# Designing a minibinder for dynein light chain

How do you grip a surface made largely of β-strands? Their exposed backbone needs hydrogen-bond partners in the right register, while the aromatic and aliphatic side chains alongside need something to cover them. That is the problem posed by our target, eukaryotic dynein light chain.

Here is its sequence: MSVSSTPMADNNKPVIKNVDMTEEMQQEAVEVARIALEKYPIEKDIAAYIKREFDKKHGSTWHCIVGRNFGSYVTHETKHFIYFYLGQMAVLLFKSG

And here is the 82-residue starting binder: QRRRPIILVVPYLPLEQVASYREAFEESGYPTEIDGNTLIALARAADPRSRSDSTVLANLSEEDRRRFERRVEAARARVAAQ

Here is the predicted structure of the unmutated complex.
């Protein structure tokens, strides 16, 4: 009988669900999120870290939502929106203002 | 100045975490309102050609999705009436 290994989720591999953002900035968003997930156990702190890093590097004002279950309707500046999964965590990052 | 809503429906988020998002929006100058598990922030009006609207639905049940859609519609109607 075949023996199969159960695939492990790859928390380093993002799944981009929706994006309006340059490739370079997308890579940065994923990397910052990866770091944030390692540093913080609580979703609000993960989101705050990502938002602060993007404000520093790209100017204000960024907003970040991190969670497993949420719905959002957002208005964002063009070319400044990404929605992706890293592991089981959904990350929404966008600039507004 | 006309504002546009940012609407966040977070059915499982503890009140402390909702308040944290509210505070972050308030610090950015966006007035907020909380209605149950819904946080509404009013983004600054901008040239429509420089902005887009997007909807994100992360793992919501069909019931929560319908409730989200109703809350989005109501919030947009209130803002449009201002």
């Amino acid at each position: 009988m075949s023996v199969s290994s159960t695939p492990m989720a790859d928390n380093n591999k993002p799944v981009i669900k929706n994006v309006d953002m340059t490739e370079e900035m997308q890579q940065e968003a994923v990397e910052v999120a990866r770091i944030a997930l390692e540093k913080y156990p609580i979703e609000k702190d993960i989101a705050a870290y990502i938002k602060r890093e993007f404000d520093k590097k790209h100017g204000s004002t960024w907003h970040c939502i991190v969670g497993r279950n949420f719905g959002s309707y957002v208005t964002h500046e063009t070319k400044h929106f990404i929605y992706f999964y890293l592991g089981q965590m959904a990350v929404l990052l966008f600039k507004s203002g | 100045q006309r504002r546009r809503p940012i609407i966040l429906v977070v059915p499982y988020l503890p009140l402390e975490q909702v308040a944290s998002y509210r505070e972050a929006f308030e610090e950015s100058g966006y007035p907020t309102e909380i209605d149950g598990n819904t946080l509404i922030a009013l983004a600054r009006a901008a040239d429509p050609r420089s902005r887009s609207d997007s909807t994100v639905l992360a793992n919501l049940s069909e019931e929560d999705r319908r409730r989200f859609e109703r809350r989005v519609e109501a919030a947009r109607a209130r803002v449009a009436a201002q």

All the structures and changes in binding we discuss are computed predictions, and none is a measurement.

At the start, binder residues S52, S54, V56 and A58 pair their backbone with target H76, V74, S72 and F70. Binder Y21, F25 and Y30 cover a second patch, around target H63 and I65. Each round edits the best binder so far, which we call the reference, and edits carry forward only if they improve on it.

Round 1. We begin with P31->V and S54->A, which are predicted to improve binding and become part of the reference. Position 31 has no lasting contact either way. Alanine 54 gives up serine's hydrogen bond to target H76 but still pairs with V74 and rests against F81. A methyl may suit that aromatic neighbor, though we cannot credit either edit alone.

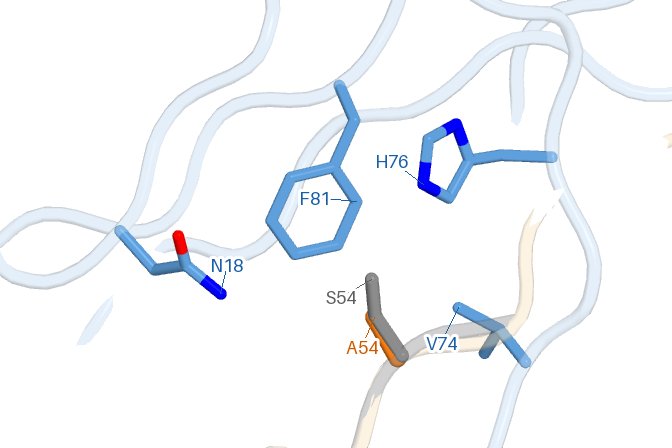
S54->A beside target V74, H76 and F81, with the old side chain gray, the new one orange and target residues blue. Dashes in these pictures mark polar contacts in a single prediction; a bond that most other predictions lack is treated as absent in the text.

Round 2. With I7->A and N59->Q, predicted affinity is lower. Alanine 7 gains a backbone bond to target Y73. Glutamine 59 keeps the bonds to target N69 and Y85 but misses the R68 backbone, perhaps because its extra methylene displaces the amide.

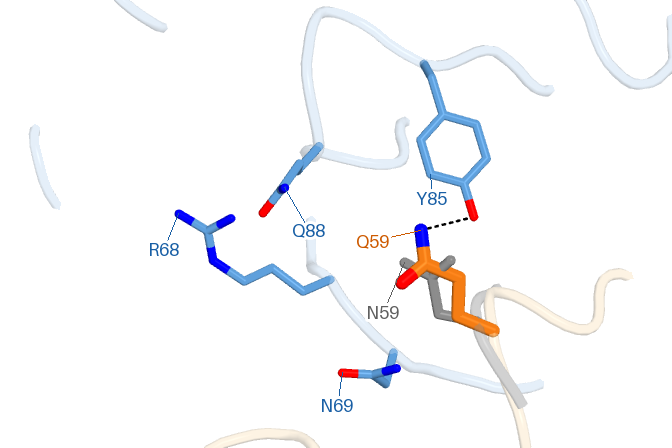
N59->Q near target R68, N69 and Y85.

Round 3. Y30->F with A58->M is predicted to weaken binding. Without its hydroxyl, residue 30 loses its bond to the backbone of target S96. Methionine 58 leaves target F70 for S72 and Y83, and the binder shifts, possibly to accommodate the added bulk.

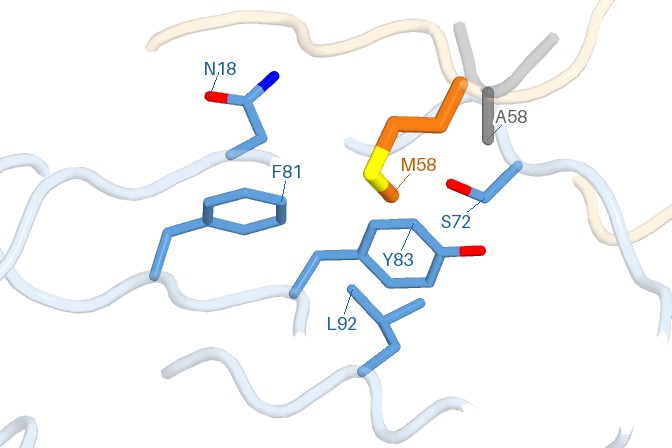
A58->M near target S72 and Y83, with the old binder overlaid on the new pose.

Round 4. R3->Y and Y21->F are predicted to impair binding. Position 3 had little contact to lose. Residue 21, however, gives up its bond to the backbone of target V66 and its packing against A47 and I65, suggesting that the hydroxyl helps seat the ring.

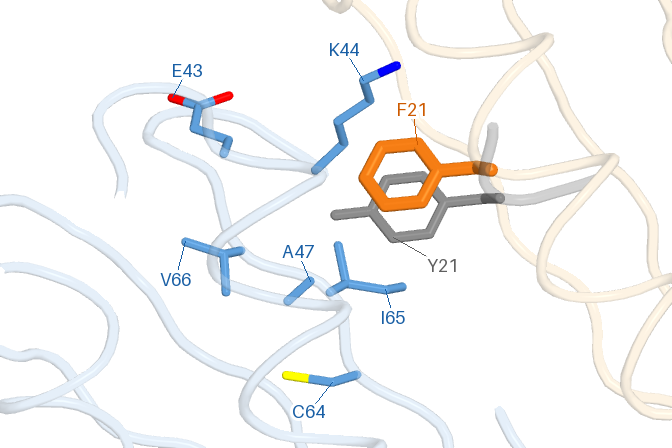
Y21->F among target A47, C64, I65 and V66.

Round 5. Next come Y30->T and S52->H, and predicted affinity is far lower. In the reference, these positions meet target H63, S96 and H76. The variant cannot be placed reliably, so we cannot say which contacts fail.

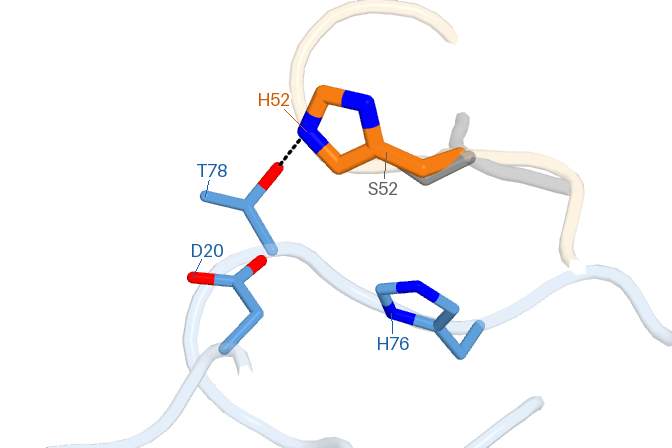
S52->H near target D20, H76 and T78.

Round 6. I6->Y plus Q17->D is predicted to weaken binding. Tyrosine 6 reaches target S96. Where glutamine 17 hydrogen-bonded to target E43 and K44, aspartate puts a negative charge beside the acidic E43, making repulsion a plausible cost.

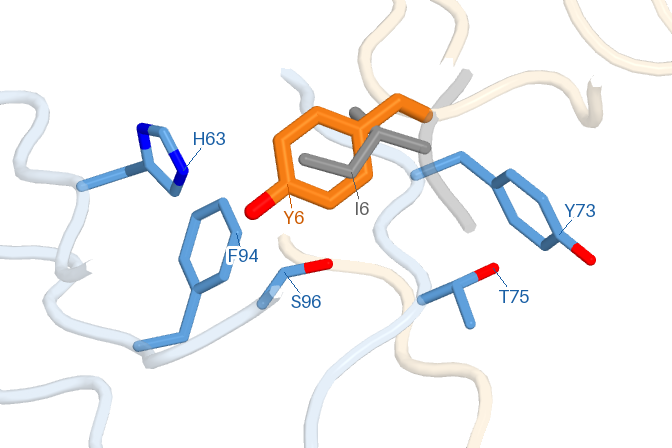
I6->Y near target T75, F94 and S96.

Round 7. For I7->V and N59->L, predicted affinity is lower. Valine 7 pairs with the backbone of target Y73, but leucine 59 loses every link to target R68, N69 and Y85. A hydrocarbon side chain cannot replace an amide's hydrogen bonds, which may explain the decline.

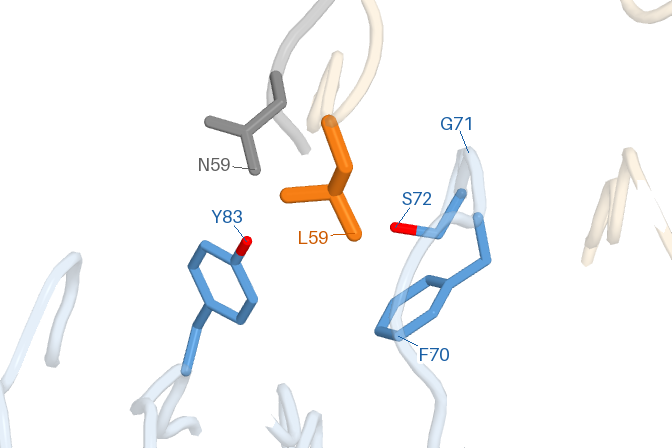
N59->L near target F70 and Y83, with the old binder overlaid on the new pose.

Round 8. S52->P and N59->D are predicted to impair binding. Proline retains the contacts with target H76, whereas aspartate only grazes target R68, N69 and Y85. The loss of asparagine's side-chain donor may contribute.

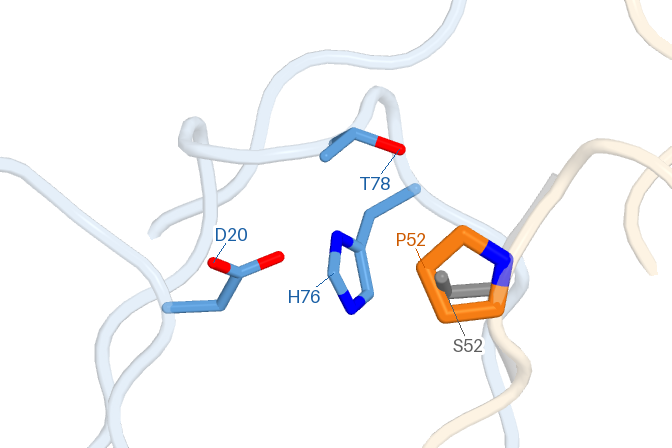
S52->P beside target H76 and T78.

Round 9. Combining I6->E with L8->A is predicted to weaken binding. Glutamate 6 gains hydrogen bonds to target S96 and G97, and residue 8 stays peripheral. Meanwhile binder Y30 loses its own bond to target S96, and binder V56 leaves target F70 and L92. Those losses seem to outweigh the gains.

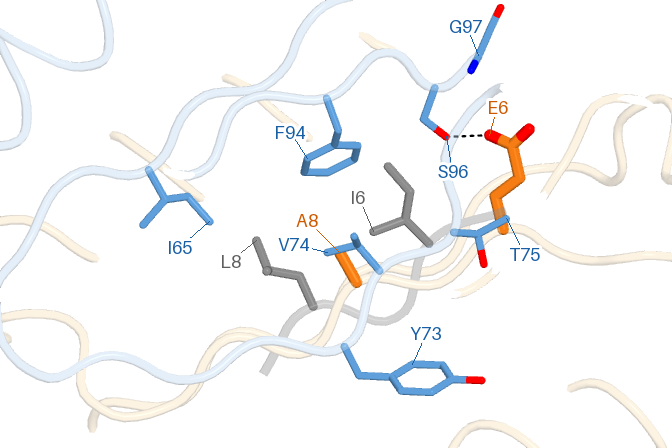
I6->E and L8->A near target Y73, T75, S96 and G97.

Round 10. Y30->T with D53->P is predicted to impair binding severely. Aspartate 53 had hydrogen-bonded to target Y73 and T75. Proline lacks that carboxylate and often distorts strands, but there is no dependable structure to inspect, and Y30->T was also present in round 5.

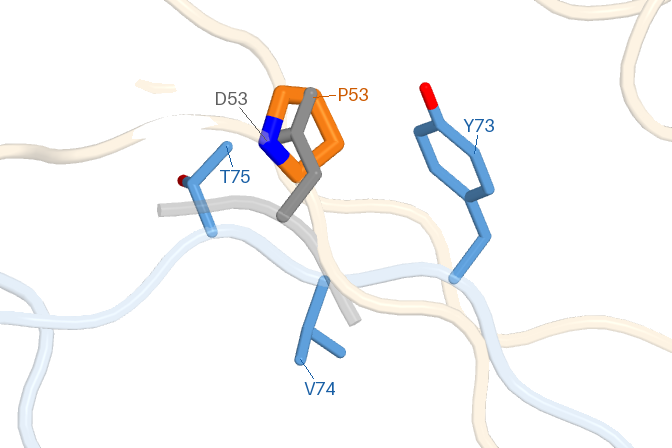
D53->P beside target Y73, V74 and T75.

Round 11. With Y12->Q and D53->L, predicted affinity is much lower. Residue 12 still lies against target N69, while leucine 53 loses hold of target Y73 and T75. This points toward the aspartate's polar contacts, without isolating them.

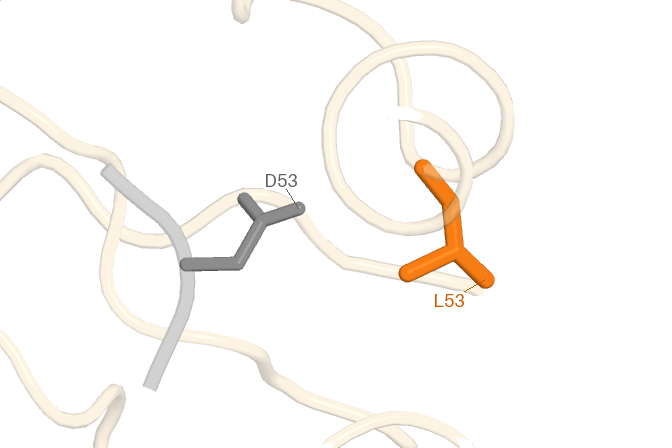
D53->L, with the old binder overlaid on the new pose and no target residue near enough to draw.

Round 12. I6->Q and V9->K are predicted to weaken binding greatly. The original residues only brush target T75, G71 and S72, and the variant's placement is uncertain. The contacts offer no explanation.

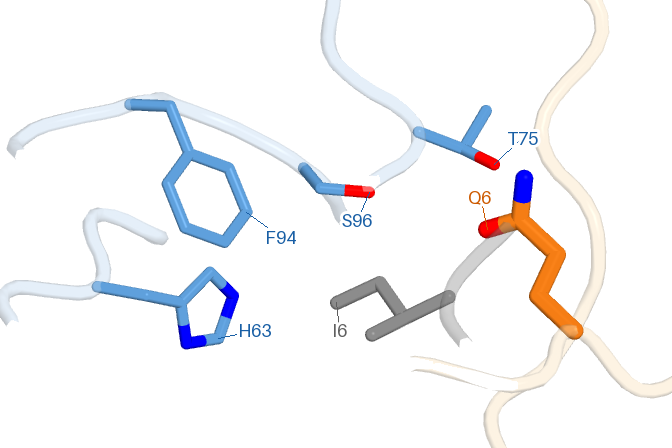
I6->Q near target T75 and F94, with the variant overlaid on the earlier pose.

Round 13. L8->A together with F68->I is predicted to impair binding. Residue 8 remains in light contact. Phenylalanine 68 spanned target G71, S72 and Y73, but isoleucine covers only the last, and the binder moves. A broad ring may fit this stretch better.

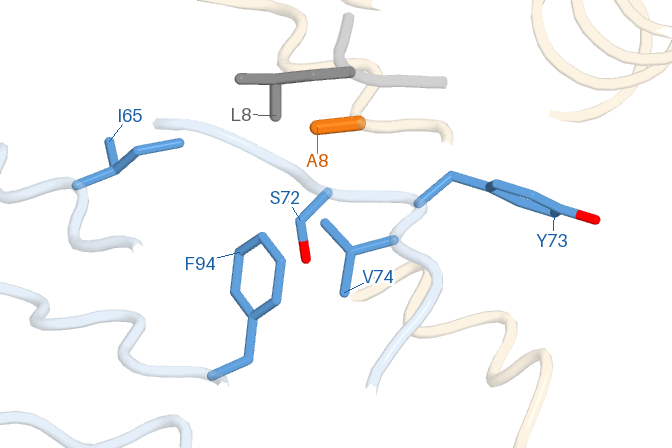
L8->A near target Y73, V74 and F94.

Round 14. After P5->R and N59->D, predicted affinity is lower. Position 5 stays marginal. This time aspartate 59 keeps the bonds to target N69 and Y85, yet, like every replacement tried here, it loses the one to R68. That backbone probably needs a well-placed donor.

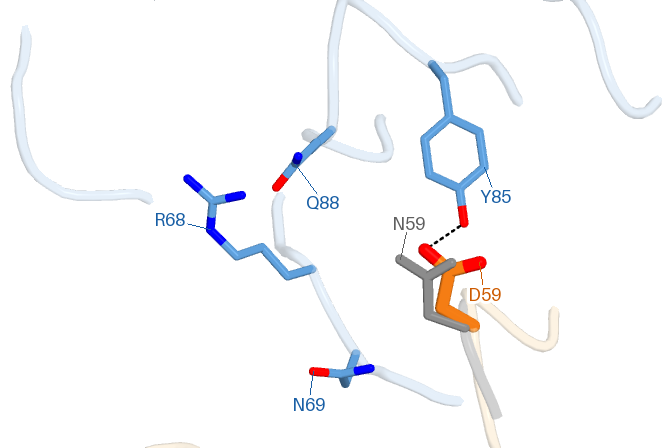
N59->D near target R68, N69 and Y85.

Round 15. R51->L and L60->Y leave predicted affinity about the same, so neither is kept. Leucine 51 trades a backbone bond with target H76 for packing against T75 and E77, while residue 60 comes away from target F70. The changes may cancel.

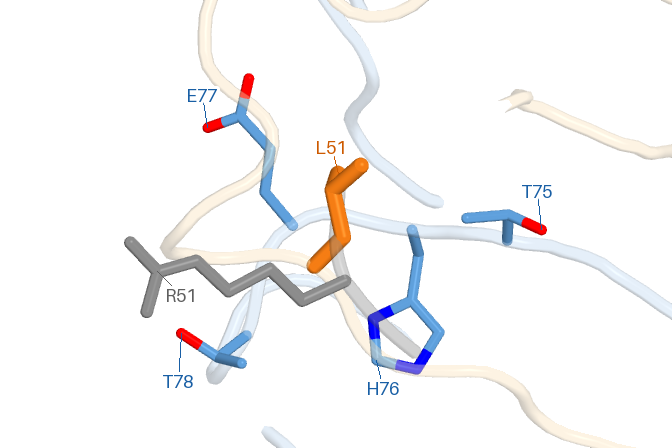
R51->L beside target T75, H76 and E77.

Round 16. S52->L with T55->H is predicted to weaken binding. Leucine keeps its hold on target H76 and adds T78, and histidine settles against target Y73. Binder L57 loses a bond to target Y83, but that also happened in round 15, so the cause is unclear.

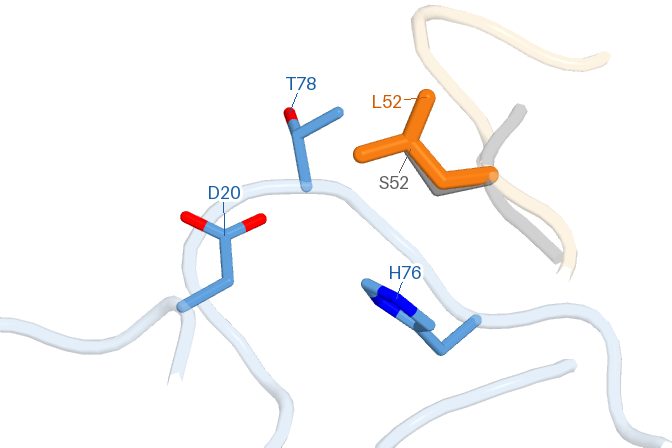
S52->L near target D20, H76 and T78.

Round 17. With S50->R and R76->L, predicted binding is essentially unchanged, and the reference stands. Residue 50 exchanges a bond to target S96 for a backbone bond with T78, and residue 76 still touches target Y73. New contacts near the binder's N-terminus may offset those lost by its Y21.

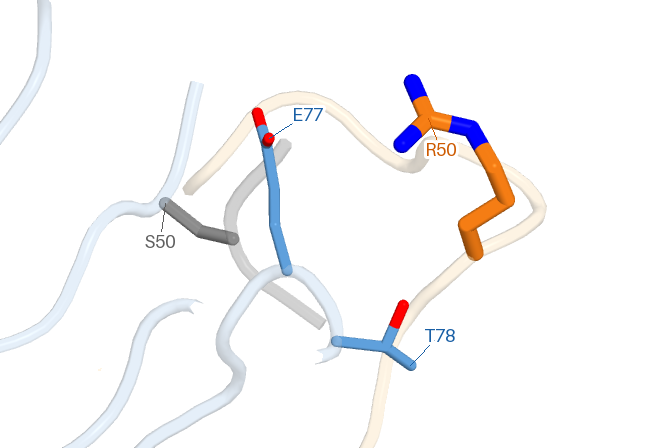
S50->R near target E77 and T78, with the old binder overlaid on the new pose.

Round 18. At the same positions, S50->D and R76->K are predicted to strengthen binding, giving a new reference. Aspartate makes the same backbone bond with target T78, and lysine lies against target Y73. Binder residues 4 to 6 gain packing as binder Y21 loses it. The pattern resembles round 17, so it does not readily explain the difference.

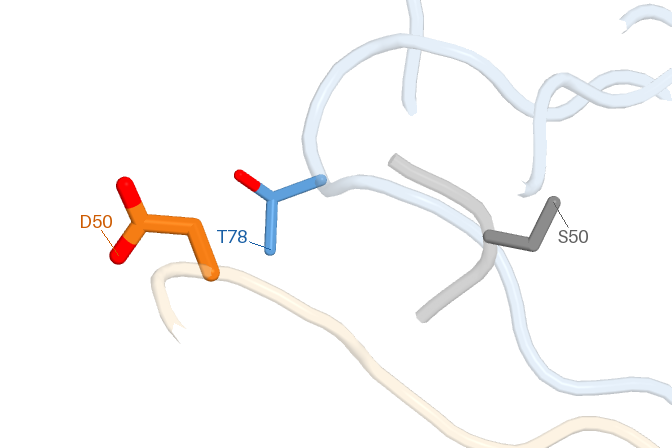
S50->D beside target T78, with the old binder overlaid on the new pose.

Round 19. With D50->V and A58->G, predicted affinity is higher, and both edits are kept. Valine trades the bond with target T78 for packing against T75, H76 and S96. Glycine loosens the contact with target F70, while binder I6 gains backbone bonds to target T75. Added nonpolar contact and a more flexible loop could each help.

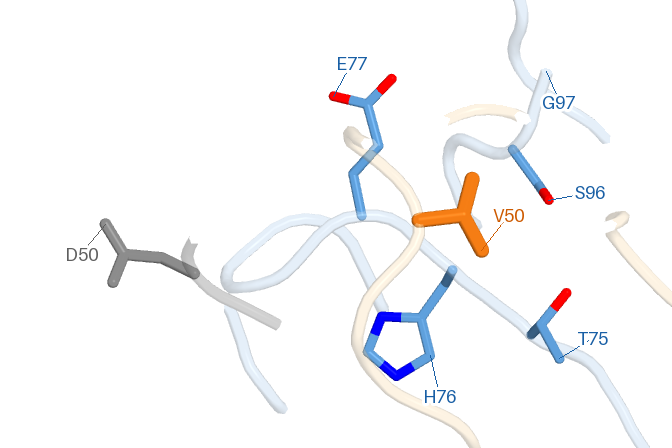
D50->V near target T75, H76 and S96, with the old binder overlaid on the new pose.

The best design therefore carries P31->V, S50->V, S54->A, A58->G and R76->K. Its predicted binding is far stronger than at the start, and its interface is modelled with confidence.

Here is its sequence: QRRRPIILVVPYLPLEQVASYREAFEESGYVTEIDGNTLIALARAADPRVRSDATVLGNLSEEDRRRFERRVEAAKARVAAQ

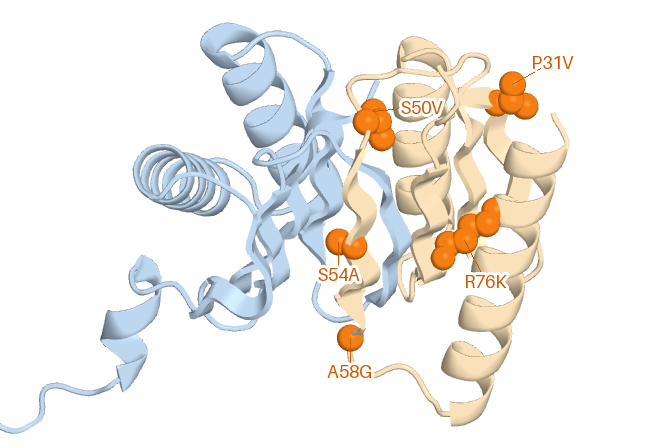
The final complex, with the target pale blue, the binder pale orange and side chains that differ from the start as orange spheres.

So what does this target want? The predictions favor backbone pairing from two binder strands: residues 51 to 56 meet target H76, V74 and S72, while residues 6, 8 and 10 meet target T75, Y73 and G71. Nonpolar binder I7 and V9 cover target H63, F94 and I65.

For binder side chains, remembering that every edit came paired, the predictions favor a compact hydrophobe at 50, serine at 52, aspartate at 53, small residues at 54 and 58, and asparagine at 59, although only its backbone bond persists in the final complex. They also favor tyrosines at 21 and 30, which combine packing with bonds to the target's backbone, and a broad ring at 68. They argue against an acid facing target E43, against bulk at binder 52 or 58, and against replacing the polar groups at binder 53 and 59 with hydrocarbon.